The target is a PRC-barrel domain-containing protein from a Syntrophomonadaceae bacterium.

Target sequence: MKSRRLIGLPVIDQHRGTMLGRVIDIIISPRLQVEGLLIGGRGGKRFLLMDHLTIGQDAILVNDPRGLKKVKNGEHPTRIKDRMGLLVVDRDGRELGVVSDLVVEPESKAVQGIEISSGLIKDFIDGRSEVPLDRVDNIGQETMVLNSEEGQT

Starting minibinder: DFDLEKMPPKDQVKFLIKLTLFLGDHYRTLVAQGKASKEELKEVFDLFVASYNLLKKVKKKFGVDIDIDEVDEEYDFVVDLYAFQ

Folding the sequences together gives this model.
């Protein structure tokens, strides 16, 4: 699934059936793995570790609402929105597009790949590209470099 | 020159399904990236709703028997997402 499909999902206390808030952002590691979700609700912003949640089709399910932790003001973990728009280049320096999302396997919660946008018109006509995460050679502040396309179909 | 109204009705419905899903996905992308203004979000949302309404109108008018449950589900979610921006 594309990770943007997590944004706006209700977060449900599985035992009480009550809504704890909604997903407002995704917290990622420097290696683009998902560490947790940022939840907005009546108590302000909270953080929920990926190990403490289940990704359902229409909701994020939580067994213990005490796993939601307050987010301190000031500096914060890297959010997915802070890393989108990286220029994607191959080893020849060719521009392939920009990073538009991450591809997440819902059961394992592992990031399996990246989505690449080539602009609105081309995305509409041809769709967006996806590449496996093992194709990512280097992740800089403004660019992402891909390995050669050997064996890619 | 592109003219939707001159296409066979089944092709009109297929195009509007593709366009509506694309606009919904674009809206989600803008929300997730967090860089669009409220005005930009509203413009994309209004196009998405207009595309959906036209899809429903054309499908009904010509009796096109194509399943659009995926589009109906996306519409409900994106409307809900817009309400909380």
């Amino acid at each position: 699934m594309k990770s943007r499909r997590l944004i706006g999902l209700p977060v449900i206390d599985q035992h009480r059936g009550t809504m704890l808030g909604r997903v407002i952002d995704i917290i990622i590691s420097p290696r683009l793995q998902v560490e947790g979700l940022l939840i907005g609700g009546r108590g302000g912003k909270r953080f929920l570790l990926m190990d403490h949640l289940t990704i359902g089709q229409d909701a994020i399910l939580v067994n213990d609402p005490r796993g939601l932790k307050k987010v301190k003001n000031g500096e914060h973990p890297t959010r997915i929105k802070d890393r989108m728009g990286l220029l994607v280049v191959d080893r020849d320096g060719r521009e392939l597009g920009v990073v538009s999302d991450l591809v997440v396997e819902p059961e394992s919660k592992a990031v399996q790949g990246i989505e690449i946008s080539s602009g609105l018109i081309k995305d509409f006509i041809d769709g967006r590209s996806e590449v496996p995460l093992d194709r990512v050679d280097n992740i800089g502040q403004e660019t992402m470099v891909l390995n050669s396309e050997e064996g890619q179909t | 020159d592109f003219d939707l109204e001159k296409m066979p009705p089944k092709d009109q419905v297929k195009f509007l399904i593709k366009l509506t899903l694309f606009l919904g996905d674009h809206y989600r992308t803008l929300v997730a990236q967090g860089k669009a203004s409220k005005e930009e979000l509203k413009e994309v949302f209004d196009l998405f709703v207009a595309s959906y309404n036209l899809l429903k109108k054309v499908k009904k008018k010509f009796g096109v028997d194509i399943d659009i449950d995926e589009v109906d589900e996306e519409y409900d979610f994106v409307v809900d997402l817009y309400a909380f921006q």

All structures and binding changes here are computed predictions, with nothing measured at the bench.

## Candidate 1

Our first candidate carries F45→H and is predicted to bind about as well as the starting design, which remains the template for further changes. Position 45 sits on the binder's second helix, where neither ring makes lasting contact with the target.

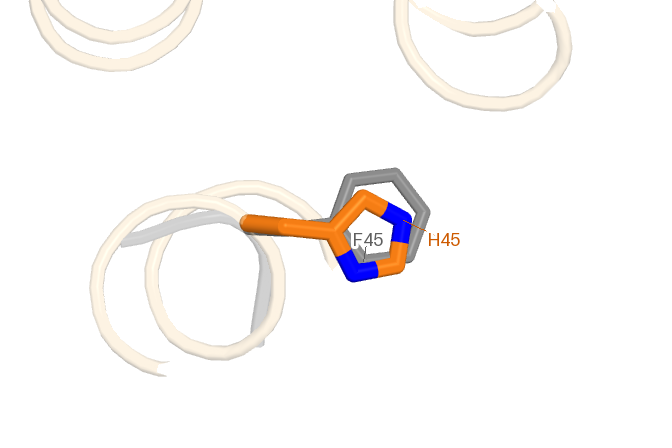
F45→H, with no target residue near enough to draw; close-ups show old side chains in gray, new ones in orange and target residues in blue. Here and below, any dashes link polar atoms that lie close in one sampled model; some don't hold up in repeat predictions, and the text doesn't count them.

## Candidate 2

For F22→Q + D25→N, the predicted binding outlook is strongly negative, with no reliable binding mode. In the template's first helix, F22 rests against target L120, D123 and F124, while D25 forms a salt bridge with target R4. Losing a hydrophobic ring and a negative charge together could undermine both attachments.

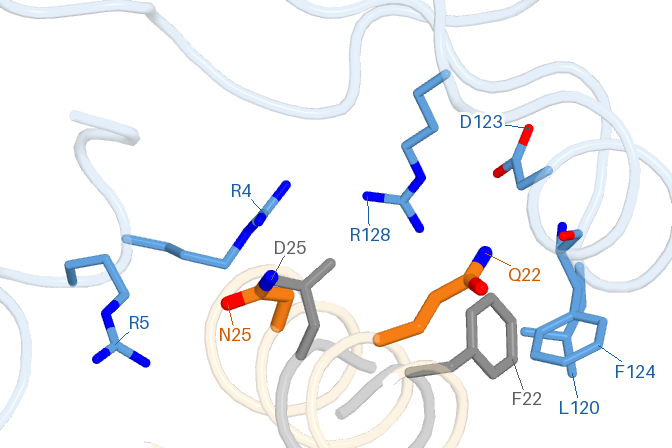
F22→Q + D25→N near target R4, L120, D123 and F124.

## Candidate 3

Next comes D25→Q + R28→N + G34→T, a far looser predicted binder that cannot be placed with confidence. Besides neutralizing D25, it replaces R28, which lies along target R4, and a loop glycine grazing target K81. Any of these could contribute.

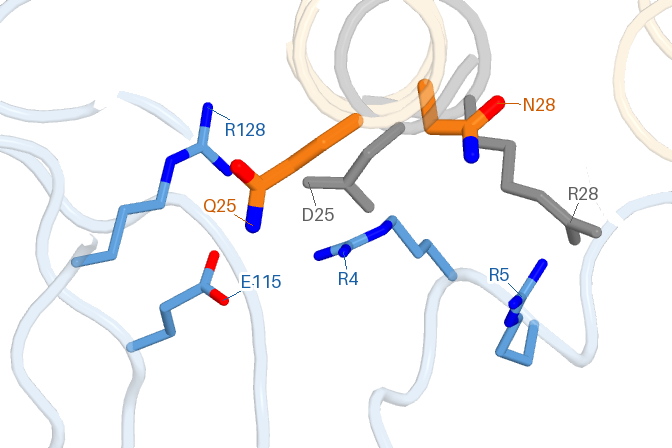
D25→Q + R28→N with target R4, R5 and R128.

## Candidate 4

If Q33→A is introduced, the computed verdict is improvement, and this becomes the template. Alanine keeps glutamine's contact with target M84, while the binder's neighboring A32 trades target R4 for M84. A small nonpolar group may let the end of the first helix settle better against that methionine.

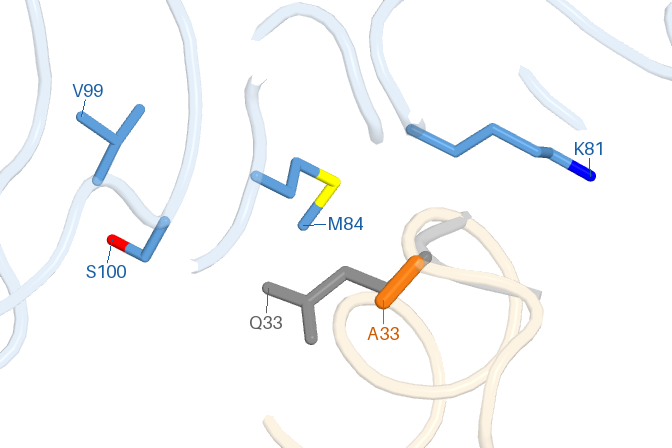
Q33→A with target K81, M84 and S100.

## Candidate 5

With D80→F, the modelled complex is likely looser, so we keep aspartate. On the binder's third helix, a salt bridge to target R22 gives way to simple packing, and the binder's F84 loses its own contact with that arginine. The new ring apparently compensates poorly.

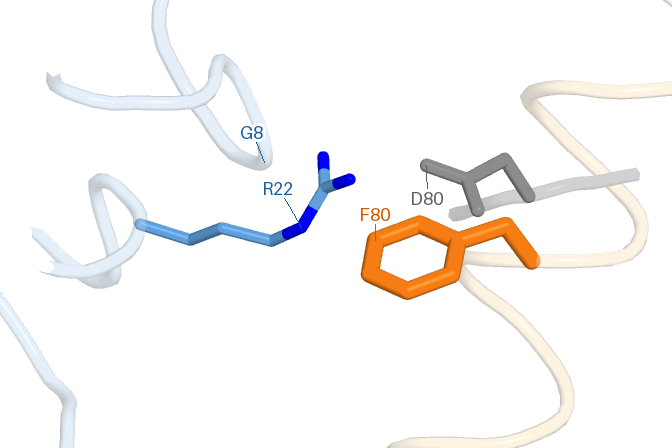
D80→F with target G8 and R22.

## Candidate 6

For D25→E + L81→Y + F84→L, predicted binding strength falls. E25 pairs with target R5 as well as R4, Y81 settles against target G8, and L84 still meets target R22. However, the binder's T29 loses its hydrogen bond to R4, and its D80 disengages from R22. These losses may outweigh the gains.

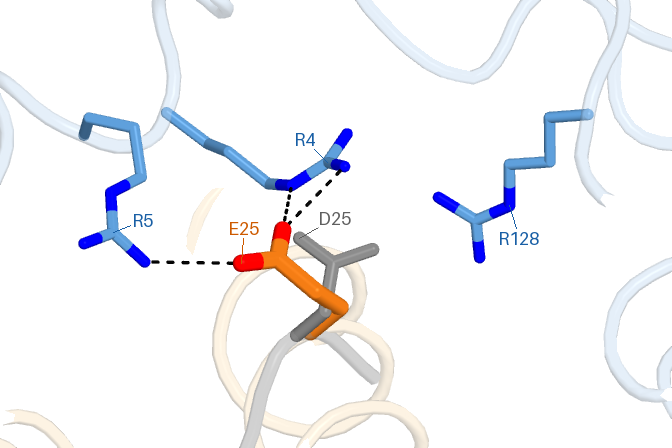
D25→E with target R4, R5 and R128.

## Candidate 7

The binder carrying L19→G + V31→M + A33→M is predicted to fall far short of the template. Glycine gives up most of L19's contact with target F124, M31 loses valine's light touch on target I7, and M33 still meets target M84. Stripping hydrophobic cover from F124 is a plausible cause, especially as glycine also destabilizes helices.

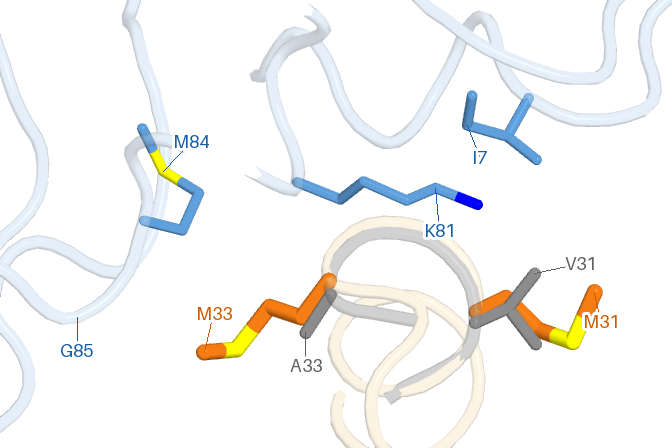
A33→M + V31→M with target I7, K81 and M84.

## Candidate 8

For T29→V + A32→L, the predicted outlook is positive, and both changes enter the template. Valine gives up threonine's hydrogen bonds to target R4 and R128 but stays against R4. Where A32 met only target M84, leucine also reaches R4, I7, I80 and D101. Filling this partly hydrophobic space probably helps, though neither change is tested alone.

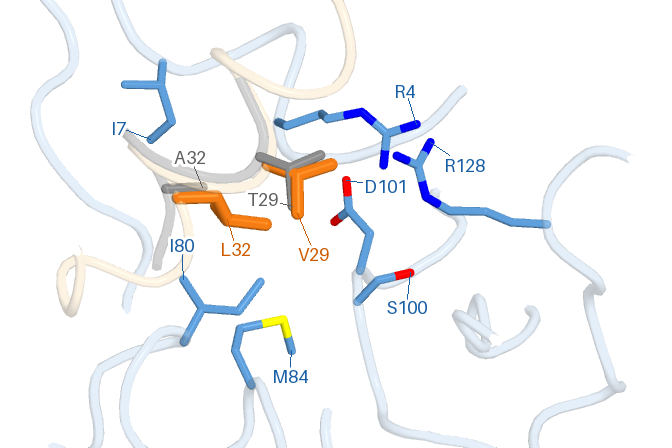
A32→L + T29→V with target R4, I7, I80, M84 and D101.

## Candidate 9

Here we have V29→Q + E73→K + V78→I, a tighter predicted binder and our new template. Q29 stays against target R4 and adds a hydrogen bond to the backbone of target S100. On the third helix, K73 forms a salt bridge with target D58, where glutamate had no steady partner. Position 78 remains out of contact. The new polar interactions may explain the gain, despite some lost packing elsewhere.

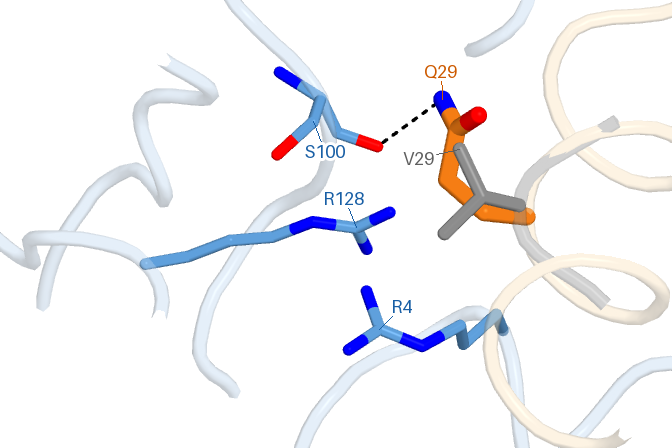
V29→Q with target R4, S100 and R128.

## Candidate 10

Introducing K73→H leaves computed binding essentially unchanged, and lysine stays. Histidine replaces the salt bridge to target D58 with a hydrogen bond, suggesting that a full positive charge is unnecessary here.

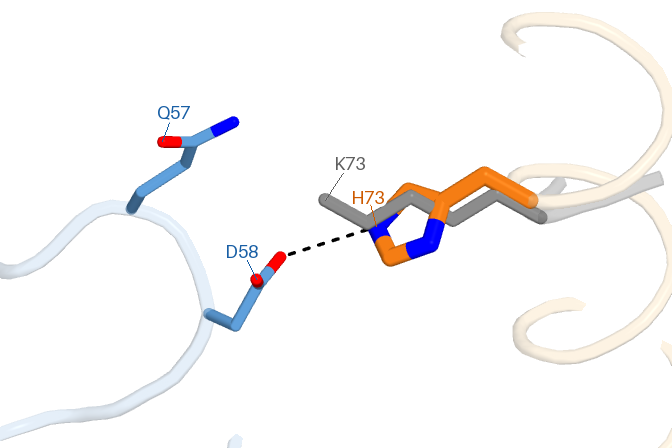
K73→H with target Q57 and D58.

## Candidate 11

The complex with F77→Y + L81→F is predicted to be looser. The binder's F77 lies across target strand residues G8 and L9, whereas tyrosine keeps only L9. F81 presses against target I7 and G8, which leucine merely brushed. The enlarged side chains, a helical turn apart, may compete for the same surface.

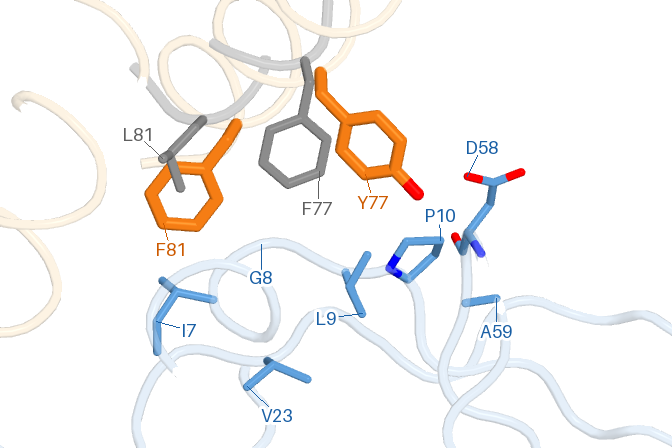
F77→Y + L81→F with target I7, G8 and L9.

## Candidate 12

With K18→G + F22→L + D25→K, predicted binding weakens sharply and no convincing arrangement emerges. K18's hydrogen bond to the backbone of target F124 goes, as does F22's ring beside it. Position 25 also turns positive where it faced target R4, which should be repulsive.

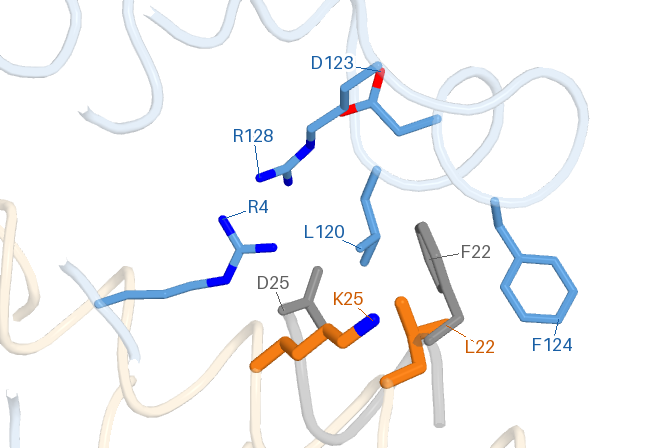
F22→L + D25→K near target R4, L120, D123 and F124.

## Candidate 13

This candidate carries F22→V + H26→Y and underperforms the template in predicted binding. Y26 preserves histidine's contact with target L120, but V22 reaches only target F124, losing L120 and D123. The binder's Q29 also loses its hydrogen bond. Valine seems too short to span this target helix.

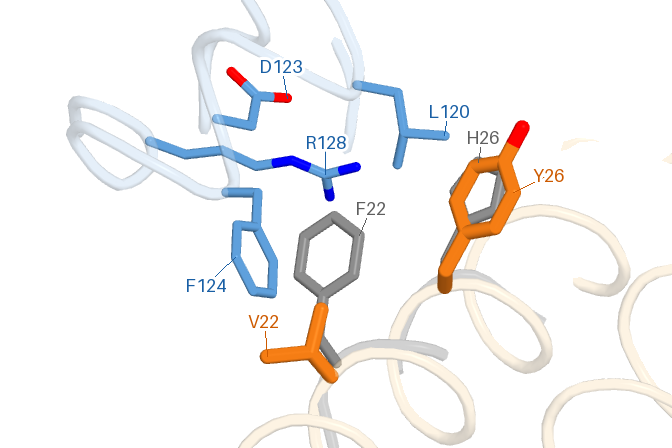
F22→V + H26→Y with target L120, D123 and F124.

## Candidate 14

For D25→Q + R28→W, the computed outlook is very poor, and the binder's placement is uncertain. Both original residues engage target R4. R28 also sits near the like-charged target R5, but any relief of that repulsion evidently fails to rescue this pair.

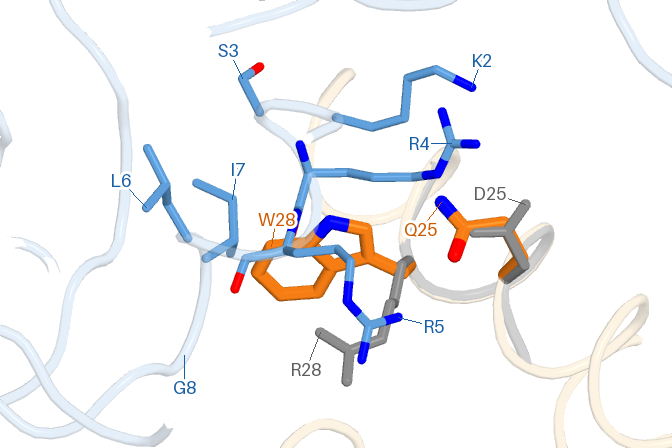
R28→W + D25→Q, laid onto the template's pose, with target S3, R4 and R5.

## Candidate 15

Now D25→V is evaluated alone, giving a looser predicted binder. The salt bridge to target R4 disappears, and valine only skims R4 and R128. This is our cleanest evidence that aspartate suits this arginine-rich patch.

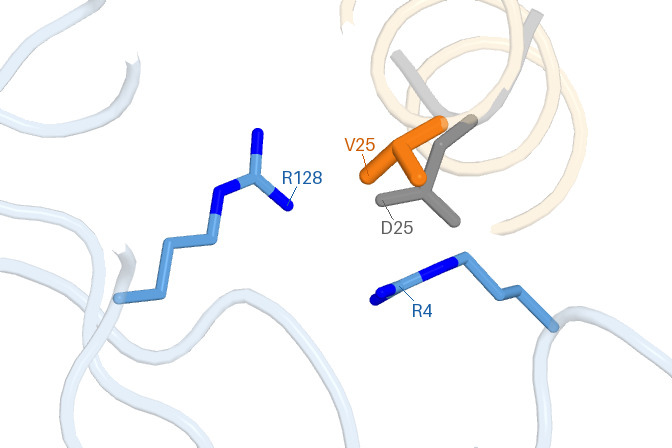
D25→V with target R4 and R128.

## Candidate 16

If we introduce F84→Y, the prediction is no real change, so the template stands. Either ring lies against target R22, as aromatics often do with arginine, and the hydroxyl brings no evident benefit.

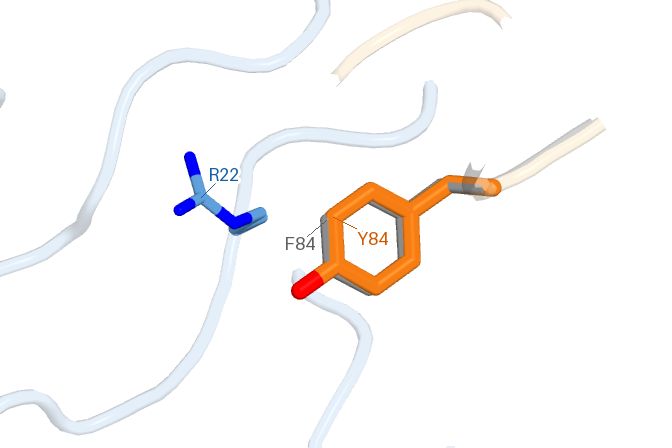
F84→Y with target R22.

## Candidate 17

With F22→M + R28→I + A33→Q, the modelled complex is far looser. M22 keeps target F124 but loses L120 and D123. I28 contacts target R5 as well as R4, and Q33 still meets target M84, undoing an earlier favorable change. The binder's F77 also leaves target G8 and L9 for R5, suggesting a disturbance across both contacting helices.

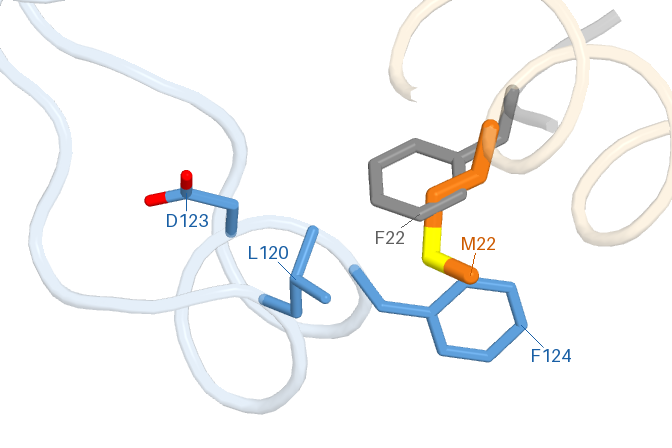
F22→M with target L120, D123 and F124.

## Candidate 18

For F15→M + R28→K + L32→G, expected binding strength drops steeply. M15 still contacts target F124, but K28 only grazes target R4 and R5, and glycine vacates leucine's space around target I7 and I80. The binder's E74 and D80 lose their salt bridges to target R5 and R22. The emptied space is a likely contributor, though not isolated.

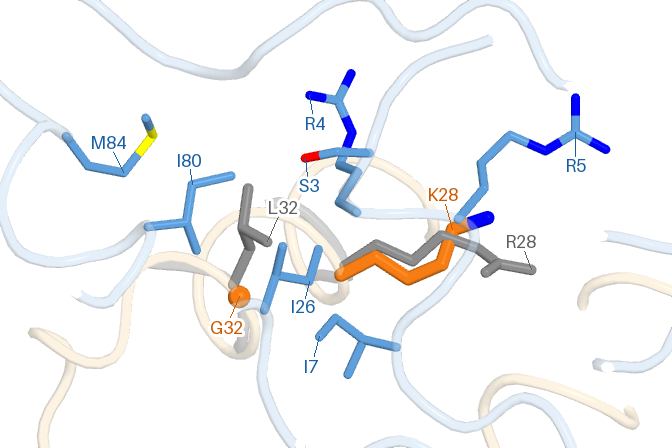
L32→G + R28→K with target R4, R5, I7 and I80.

## Candidate 19

The binder carrying Q29→A roughly matches the template in predicted binding, so glutamine stays. Alanine loses the hydrogen bond to target S100 and most contact with R4, and the binder's D80 lets go of target R22. The contacts do not explain this tolerance, but it argues against crediting Q29 for candidate 9's gain.

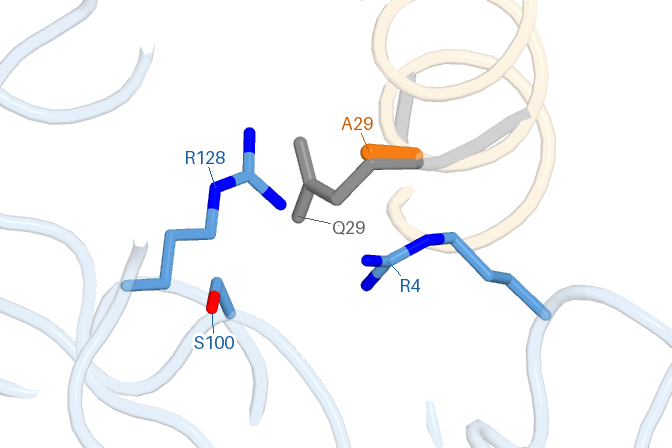
Q29→A with target R4, S100 and R128.

## What this target wants

The best design is candidate 9, carrying T29→Q + A32→L + Q33→A + E73→K + V78→I. Its interface is confidently modelled, and its predicted binding is far better than the starting design's.

Final sequence: DFDLEKMPPKDQVKFLIKLTLFLGDHYRQLVLAGKASKEELKEVFDLFVASYNLLKKVKKKFGVDIDIDEVDKEYDFIVDLYAFQ

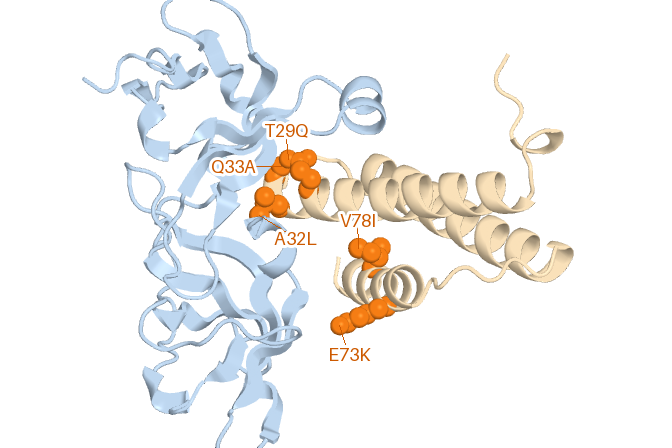
The whole final complex, with the target pale blue, the binder pale orange and side chains that differ from the start as orange spheres.

On the binder's first helix, the predictions favor F15, K18, L19 and F22 gathered around target F124, with F22 and H26 covering target L120. They favor aspartate at 25 facing target R4, leucine at 32 reaching target I7 and I80, and a small residue at 33 beside target M84. Every candidate replacing F22 or R28 fares worse, although always with other changes present.

On the third helix, they favor keeping F77 over target G8 and L9, and E74 opposite target R5, though E74 itself is untested. Aspartate beats phenylalanine at 80, even if its salt bridge to target R22 can lapse without evident cost. There is latitude elsewhere: glutamine or alanine at 29, lysine or histidine at 73, and phenylalanine or tyrosine at 84.

The predictions argue against neutralizing or reversing D25's charge, shrinking F22, putting glycine at contact positions in the first helix, or enlarging 77 and 81 together.